Client: What is the target?

Consultant: It is a DUF7668 domain-containing protein from Bacillota, possibly a single domain of it. The site spans a helical face, neighbouring strands and nearby loops.

Client: The target sequence is: MNIEQQIKNGVKEIVELLVKEEYRKLEEMNKIGVLTASELSEAILQYGEKLTLPPNQFFDEMDIFKLDNSQKYSEEYSIDFELWSNNRKSDLTLSCEATVNEKNEVNVTIYSVHVL

The starting binder, a nanobody, is: QVQLVESGGGLVQAGGSLRLACIASGRVHGAYALAWFRQAPGKEREFVAAINWSSGTTYYGESVKGRFTISRDNAKNTVYLQMNRLKPEDTAVYFCAALLLPTKDLDDPSKYHFWGQGTQVTVSS

A model of the two together, with the target as the first chain:
Amino acid sequence: MNIEQQIKNGVKEIVELLVKEEYRKLEEMNKIGVLTASELSEAILQYGEKLTLPPNQFFDEMDIFKLDNSQKYSEEYSIDFELWSNNRKSDLTLSCEATVNEKNEVNVTIYSVHVL
Amino acid sequence: QVQLVESGGGLVQAGGSLRLACIASGRVHGAYALAWFRQAPGKEREFVAAINWSSGTTYYGESVKGRFTISRDNAKNTVYLQMNRLKPEDTAVYFCAALLLPTKDLDDPSKYHFWGQGTQVTVSS
């Protein structure tokens, strides 16, 4: 099973849409959890720098942490990913959740975006 | 998900002190800030204090500045509100709340994503 790669692909898709400022698309795809597109847009605007894509290899090095005690899904993970601005690593962190269903299909959603 | 449980409320005479605790479970380290709000009967929720979870930066409502102190213990996933020189006007249910995203409107309860059940504080004259 390729759970780790599914998580990395899911985070990459989210980052690409964040860089494109496609917050409503993220919401329509059910990728923003309890947040709204407006909240997410405002949080990133208040940071004050435009996001840029990291180099592709940076997606291979994200921090993935398995969580205990999921009752709804077989497995849950958390991910912290450093967003980039001005073609360099920023202090703005994307935090995601990943859930794995009984068919080993991964769903990745945004939990928060802020400076840690 | 973040689950928040408040404790430490009670009855105290004016001029006294209480220390509230908010124990967070779940993924609190990803939250931007935790805050205390309070609500007296017949009134709207009032901002009391907030703390940025990672930096420890604190914010206070004008009515409590100088008397209340918010702090955190990241190892225990707990936020505290030390309340000194309590007044009858401080009587309220005190709620802990979690804010997932940065905002300039820290005092707006509609920005907060998770809430505790509240703990009653009663200050008698």

Consultant: Numbering runs sequentially along each chain, with no antibody scheme. All structures and binding outcomes here are computed, and none is backed by experiment. Each trial mutates the binder and is compared with the reference, the best design so far.

Client: Is tyrosine 32 to asparagine, in CDR1, deleterious to binding?

Consultant: No, it is predicted to be advantageous, and becomes the reference. Like tyrosine, asparagine rests against the target's His114, but its small amide also hydrogen-bonds to the Val115 backbone. The binder's Leu100 gains a backbone pairing with the target's Val113.

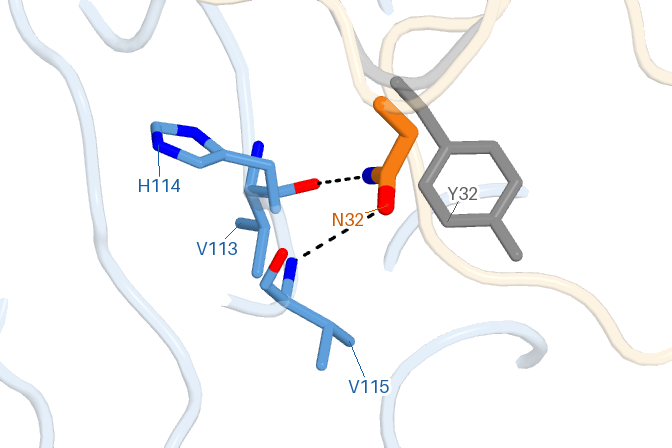
Tyrosine 32 to asparagine near Val113, His114 and Val115, with the old side chain gray, the new orange and target residues blue. The close-ups each come from a single predicted structure, whose polar contacts are dashed; the text follows the consensus of the predictions, so the two can differ.

Client: Do valine 28 to isoleucine in CDR1 and proline 102 to valine in CDR3 keep, gain or lose binding?

Consultant: They likely gain binding, and both carry forward. Neither residue at 28 steadily touches the target. Proline lies against the target's Ala43, Val113 and Val115; valine contacts Ala43, Leu92 and Val115 and pairs backbones with Val113. The backbone NH that proline lacks plausibly helps, though neither mutation is tested alone.

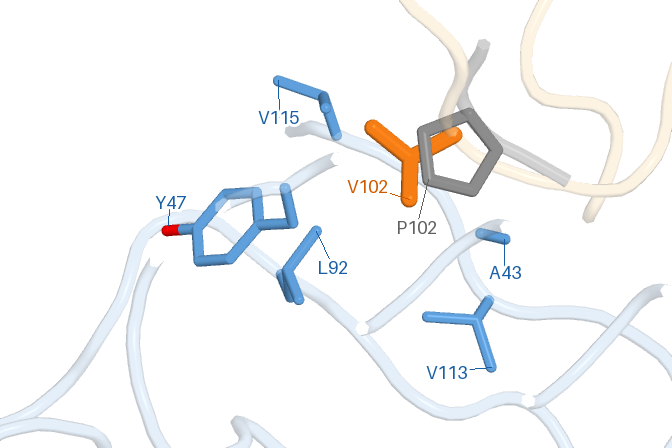
Proline 102 to valine among the target's Ala43, Leu92, Val113 and Val115.

Client: What is the expected effect of leucine 100 to phenylalanine with histidine 113 to lysine, both in CDR3?

Consultant: Binding is expected to diminish greatly. Phenylalanine keeps leucine's contacts with the target's Tyr111, Ser112 and Val113 but loses Leu35. Lysine turns histidine's hydrogen bond with the target's Glu39 into a salt bridge and bonds to the Val34 backbone, yet it too leaves Leu35. Uncovering that hydrophobic residue may outweigh the polar gains.

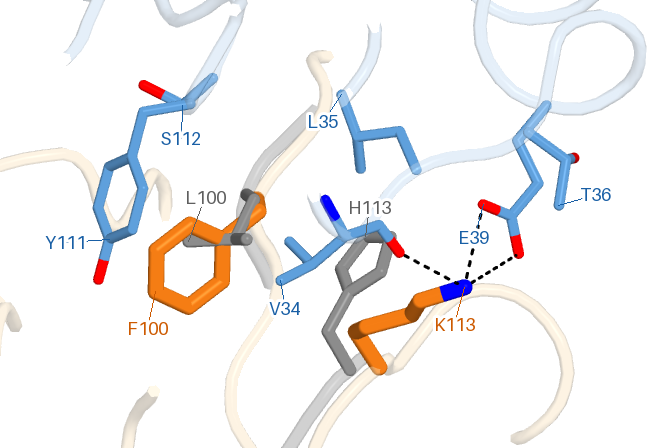
Leucine 100 to phenylalanine and histidine 113 to lysine near the target's Val34, Leu35, Glu39 and Tyr111.

Client: Is binding worse or better with leucine 101 to serine, in CDR3?

Consultant: Far worse, by prediction. Leucine nestles among the target's Leu35, Glu39, Leu40, Ala43 and Val113. With serine the binder has no reliable placement, probably because a small polar group cannot fill this largely hydrophobic pocket.

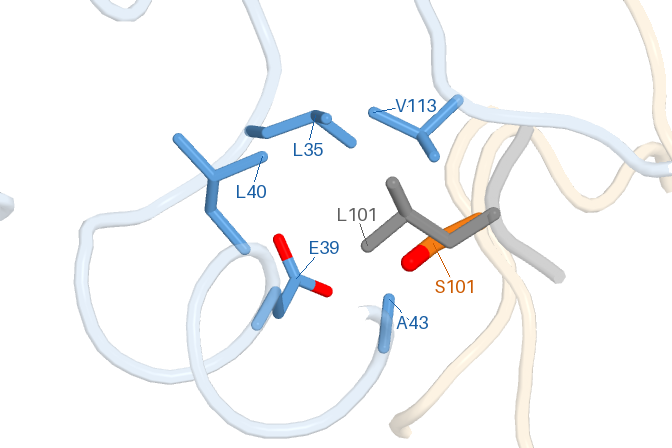
Leucine 101 to serine amid the target's Leu35, Glu39, Leu40, Ala43 and Val113.

Client: Tell me whether asparagine 32 to isoleucine, with lysine 111 to tyrosine in CDR3, binds better or worse than the reference.

Consultant: Much worse in the prediction, with no trustworthy pose. Isoleucine's side chain cannot make asparagine's hydrogen bond to the target's Val115, and tyrosine cannot make lysine's salt bridge with the target's Glu42. Either loss could be responsible.

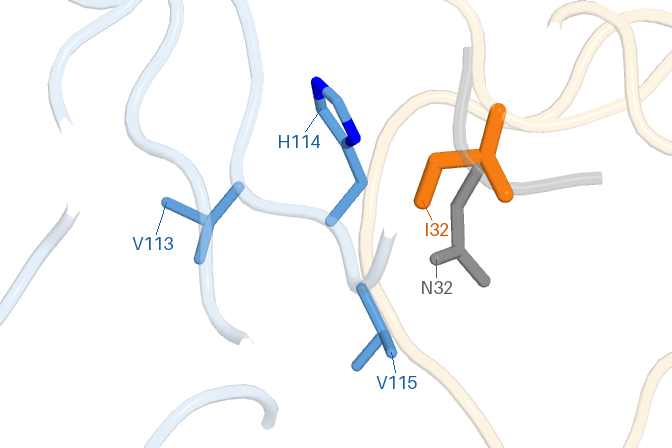
Asparagine 32 to isoleucine beside the target's His114 and Val115.

Client: Does leucine 101 to phenylalanine strengthen the binder's hold?

Consultant: No, predicted binding weakens. The ring keeps the target's Leu35, Glu39 and Ala43 and adds Glu42, but loses Leu40 and Val113. The binder's Leu100 and Val102 also lose hydrophobic contacts. Despite new hydrogen bonds elsewhere, the ring seems to fit the pocket less well.

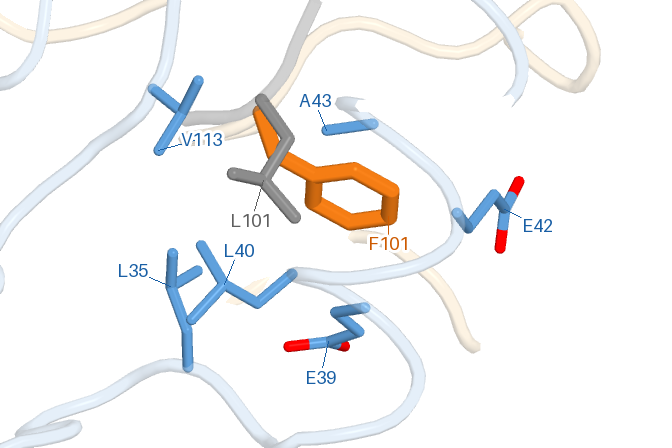
Leucine 101 to phenylalanine near the target's Leu40, Glu42, Ala43 and Val113.

Client: Is glycine 30 to methionine in CDR1, with lysine 104 to serine in CDR3, deleterious?

Consultant: Yes, it is predicted to be. Methionine retains glycine's backbone bond to the target's Ser112 and adds contact with Ser78, Ser95 and Tyr111. Serine only grazes the target's Gln46, which lysine lies against and hydrogen-bonds through its backbone. That loss may dominate, though the effects cannot be separated.

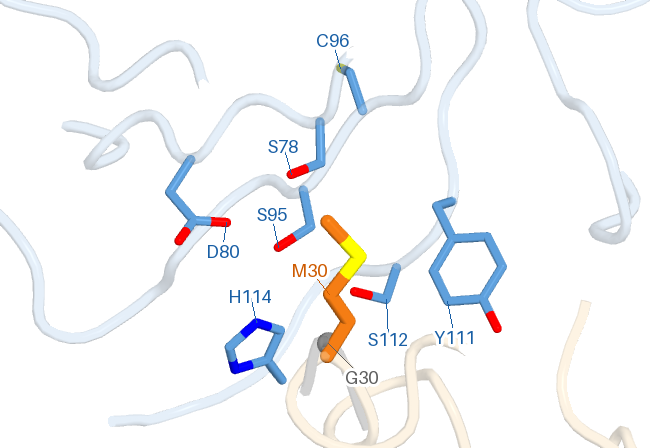
Glycine 30 to methionine near the target's Ser78, Ser95, Tyr111 and Ser112.

Client: Do glycine 30 to alanine and alanine 31 to valine, both in CDR1, keep, gain or lose binding?

Consultant: They likely gain binding, and both join the reference. Ala30 keeps the bond to the target's Ser112 and adds a methyl against Tyr111, a plausible benefit. Position 31 only brushes the target's His114 either way, so contacts reveal no role for it.

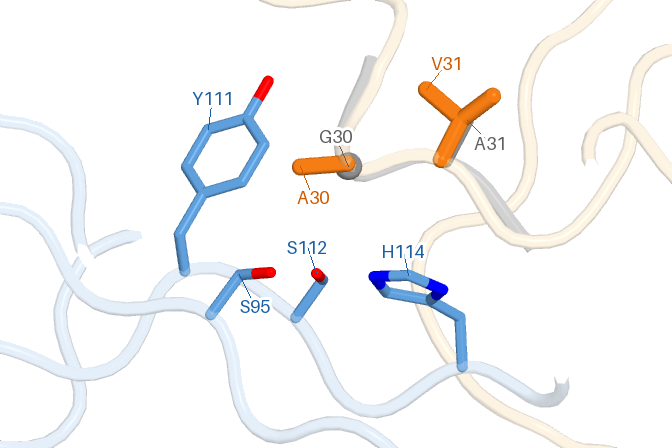
Glycine 30 to alanine and alanine 31 to valine beside the target's Tyr111, Ser112 and His114.

Client: What effect is expected from serine 55 to arginine in CDR2 with threonine 103 to arginine in CDR3?

Consultant: They are expected to enhance binding, and both are kept. Ser55 hardly reaches the target's Leu116, whereas Arg55 forms a salt bridge with Asp91, lies along Val115 and Leu116, and bonds to the Leu116 backbone. Position 103 trades a hydrogen bond with the target's Gln46 for a salt bridge with Glu42. Long, positive side chains appear to suit these acidic spots.

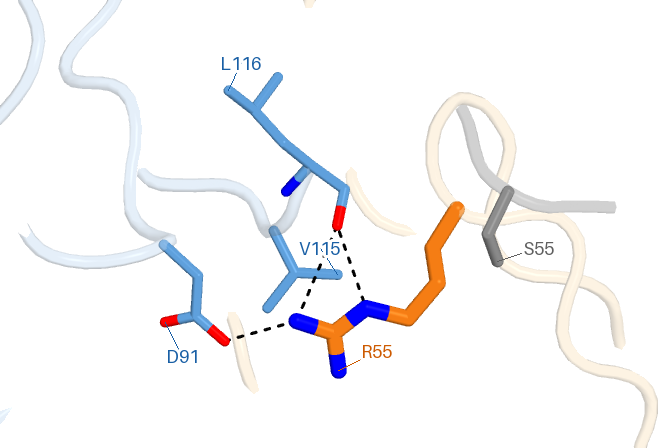
Serine 55 to arginine beside the target's Asp91, Val115 and Leu116.

Client: Is binding worse or better with alanine 30 to glycine and arginine 55 to serine?

Consultant: Worse, as modelled. Glycine gives up the contact with the target's Tyr111, and serine loses arginine's hold on Asp91, Val115 and Leu116. This suggests that at least one of the replaced residues matters.

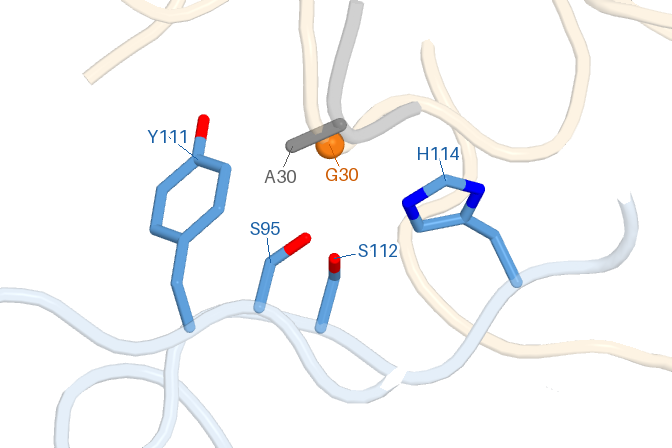
Alanine 30 to glycine beside the target's Tyr111 and Ser112.

Client: Tell me how valine 31 to alanine with proline replacing valine 102 compares with the reference.

Consultant: Predicted binding is far worse. Position 31 still just skims the target's His114. Proline touches the target's Leu92 and Val113 but loses Val115 and the backbone bond to Val113. This again points to a need for backbone pairing, although position 31 may contribute.

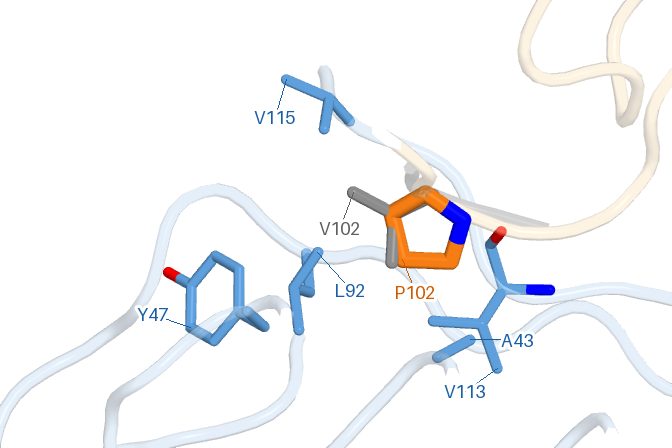
Valine 102 to proline near the target's Leu92, Val113 and Val115.

Client: Do leucine 100 to tryptophan and lysine 111 to histidine strengthen the hold?

Consultant: No, computed binding is much weaker. Tryptophan, like phenylalanine, stays on the target's strand but loses Leu35. Histidine, shorter than lysine and mostly uncharged, drops the salt bridge with the target's Glu42. Both losses may count.

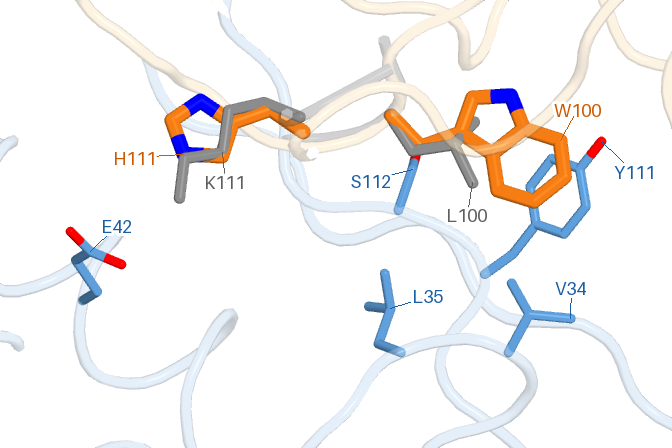
Leucine 100 to tryptophan and lysine 111 to histidine near the target's Leu35, Glu42 and Tyr111.

Client: Is asparagine 52 to proline, in CDR2, deleterious?

Consultant: Yes, according to the prediction. Asparagine rests on the target's Val115, while proline makes no lasting contact. The binder's Ser54 gains a bond to that valine's backbone, but Arg55 no longer lies against the target's Leu116, suggesting that proline reshapes the loop.

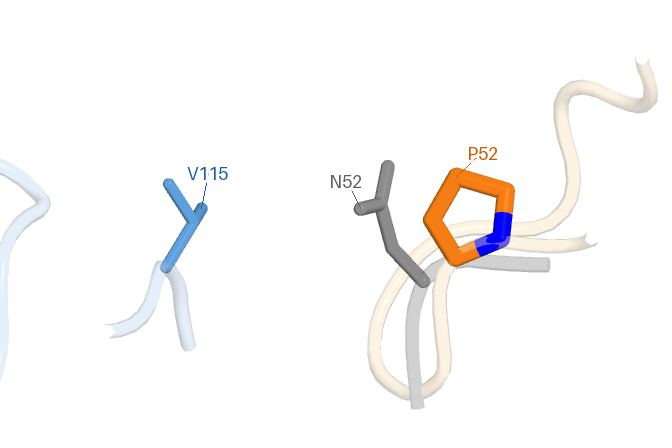
Asparagine 52 to proline beside the target's Val115.

Client: Do leucine 100 to tryptophan and leucine 101 to tyrosine keep, gain or lose binding?

Consultant: They likely lose a great deal, and no dependable pose emerges. Both leucines contact the target's Leu35, with Leu101 also reaching Leu40 and Val113. Adjacent aromatic rings are probably too bulky here.

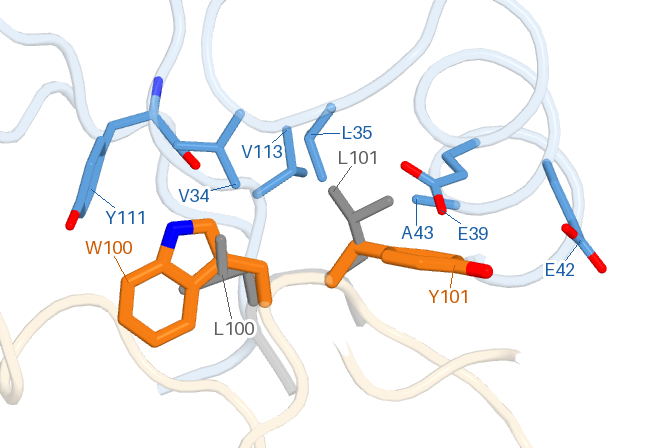
Leucine 100 to tryptophan and leucine 101 to tyrosine near the target's Leu35, Ala43, Tyr111 and Val113.

Client: What is the expected effect of asparagine 32 to serine with leucine 101 to histidine?

Consultant: Binding is expected to diminish sharply. Neither new residue holds a steady contact, so the bond to the target's Val115 and the pocket packing both vanish, and CDR2 loses contacts too. Serine may be too short, and histidine too polar and poorly shaped.

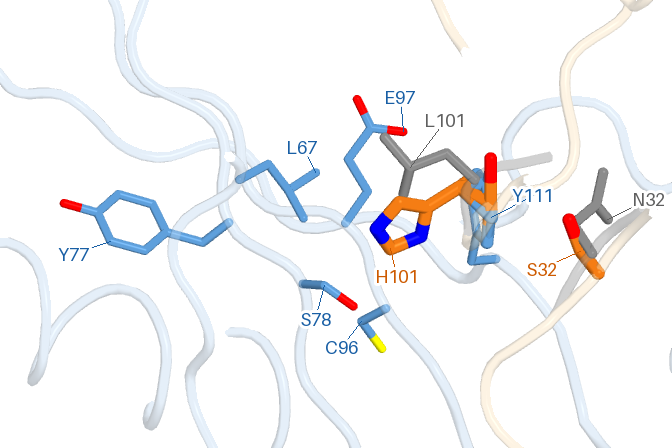
Leucine 101 to histidine and asparagine 32 to serine, with the old binder laid onto the new pose and the target's Leu67, Tyr77, Glu97 and Tyr111 drawn.

Client: Is binding worse or better with arginine 27 to tyrosine in CDR1 and lysine 104 to methionine?

Consultant: Far worse, in the prediction. Tyrosine still lies against the target's Glu97 and Tyr111 but cannot form arginine's salt bridge with Glu97. Methionine touches the target's Ala43 instead of Gln46, and the bonds from the binder's positions 104 and 105 to Gln46 disappear. Either mutation could account for the drop.

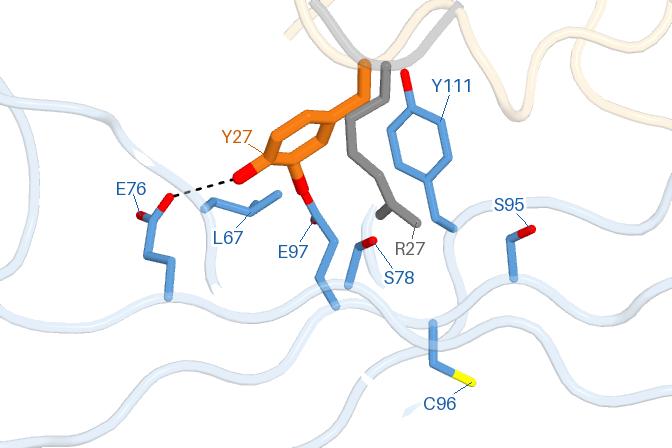
Arginine 27 to tyrosine near the target's Glu97 and Tyr111.

Client: Which design is best overall?

Consultant: The one carrying Ile28, Ala30, Val31, Asn32, Arg55, Val102 and Arg103. It has a confidently modelled interface and is predicted to bind far better than the start. Its sequence is: QVQLVESGGGLVQAGGSLRLACIASGRIHAVNALAWFRQAPGKEREFVAAINWSRGTTYYGESVKGRFTISRDNAKNTVYLQMNRLKPEDTAVYFCAALLLVRKDLDDPSKYHFWGQGTQVTVSS

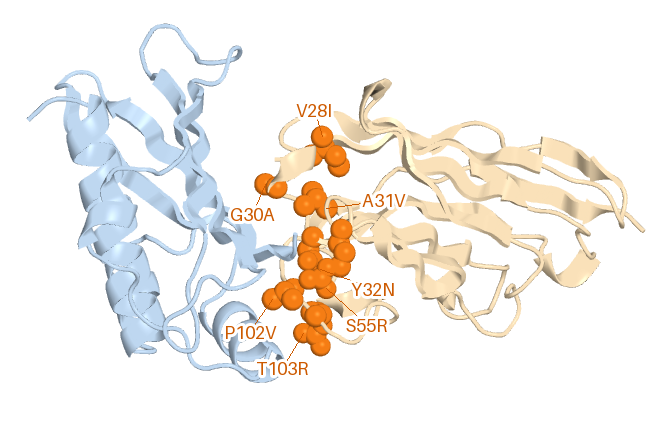
The final complex, with the target pale blue, the binder pale orange and side chains that differ from the start as orange spheres.

Client: What does this target want from a binder?

Consultant: The predictions favor an aliphatic CDR3 core. The binder's Leu101 fills the pocket between the target's helix and strand, Leu100 and His113 cover the target's Leu35, and Leu100 and Val102 pair backbones with the target's Val113.

Around that core, they favor the binder's Asn32 bonding to the target's Val115 backbone, Asn52 resting on that valine, Ala30 against the target's Tyr111, and Lys104 at the target's Gln46. Positive side chains suit the target's acids: the binder's Arg27 meets Glu97, Arg55 meets Asp91, and Arg103 and Lys111 meet Glu42.

They disfavor aromatic rings at binder positions 100 and 101, polar residues at 101, proline at 52 or 102, and giving up those salt bridges. Only the lessons at 32, 52 and 101 have support from single mutations; the rest are inferred from pairs.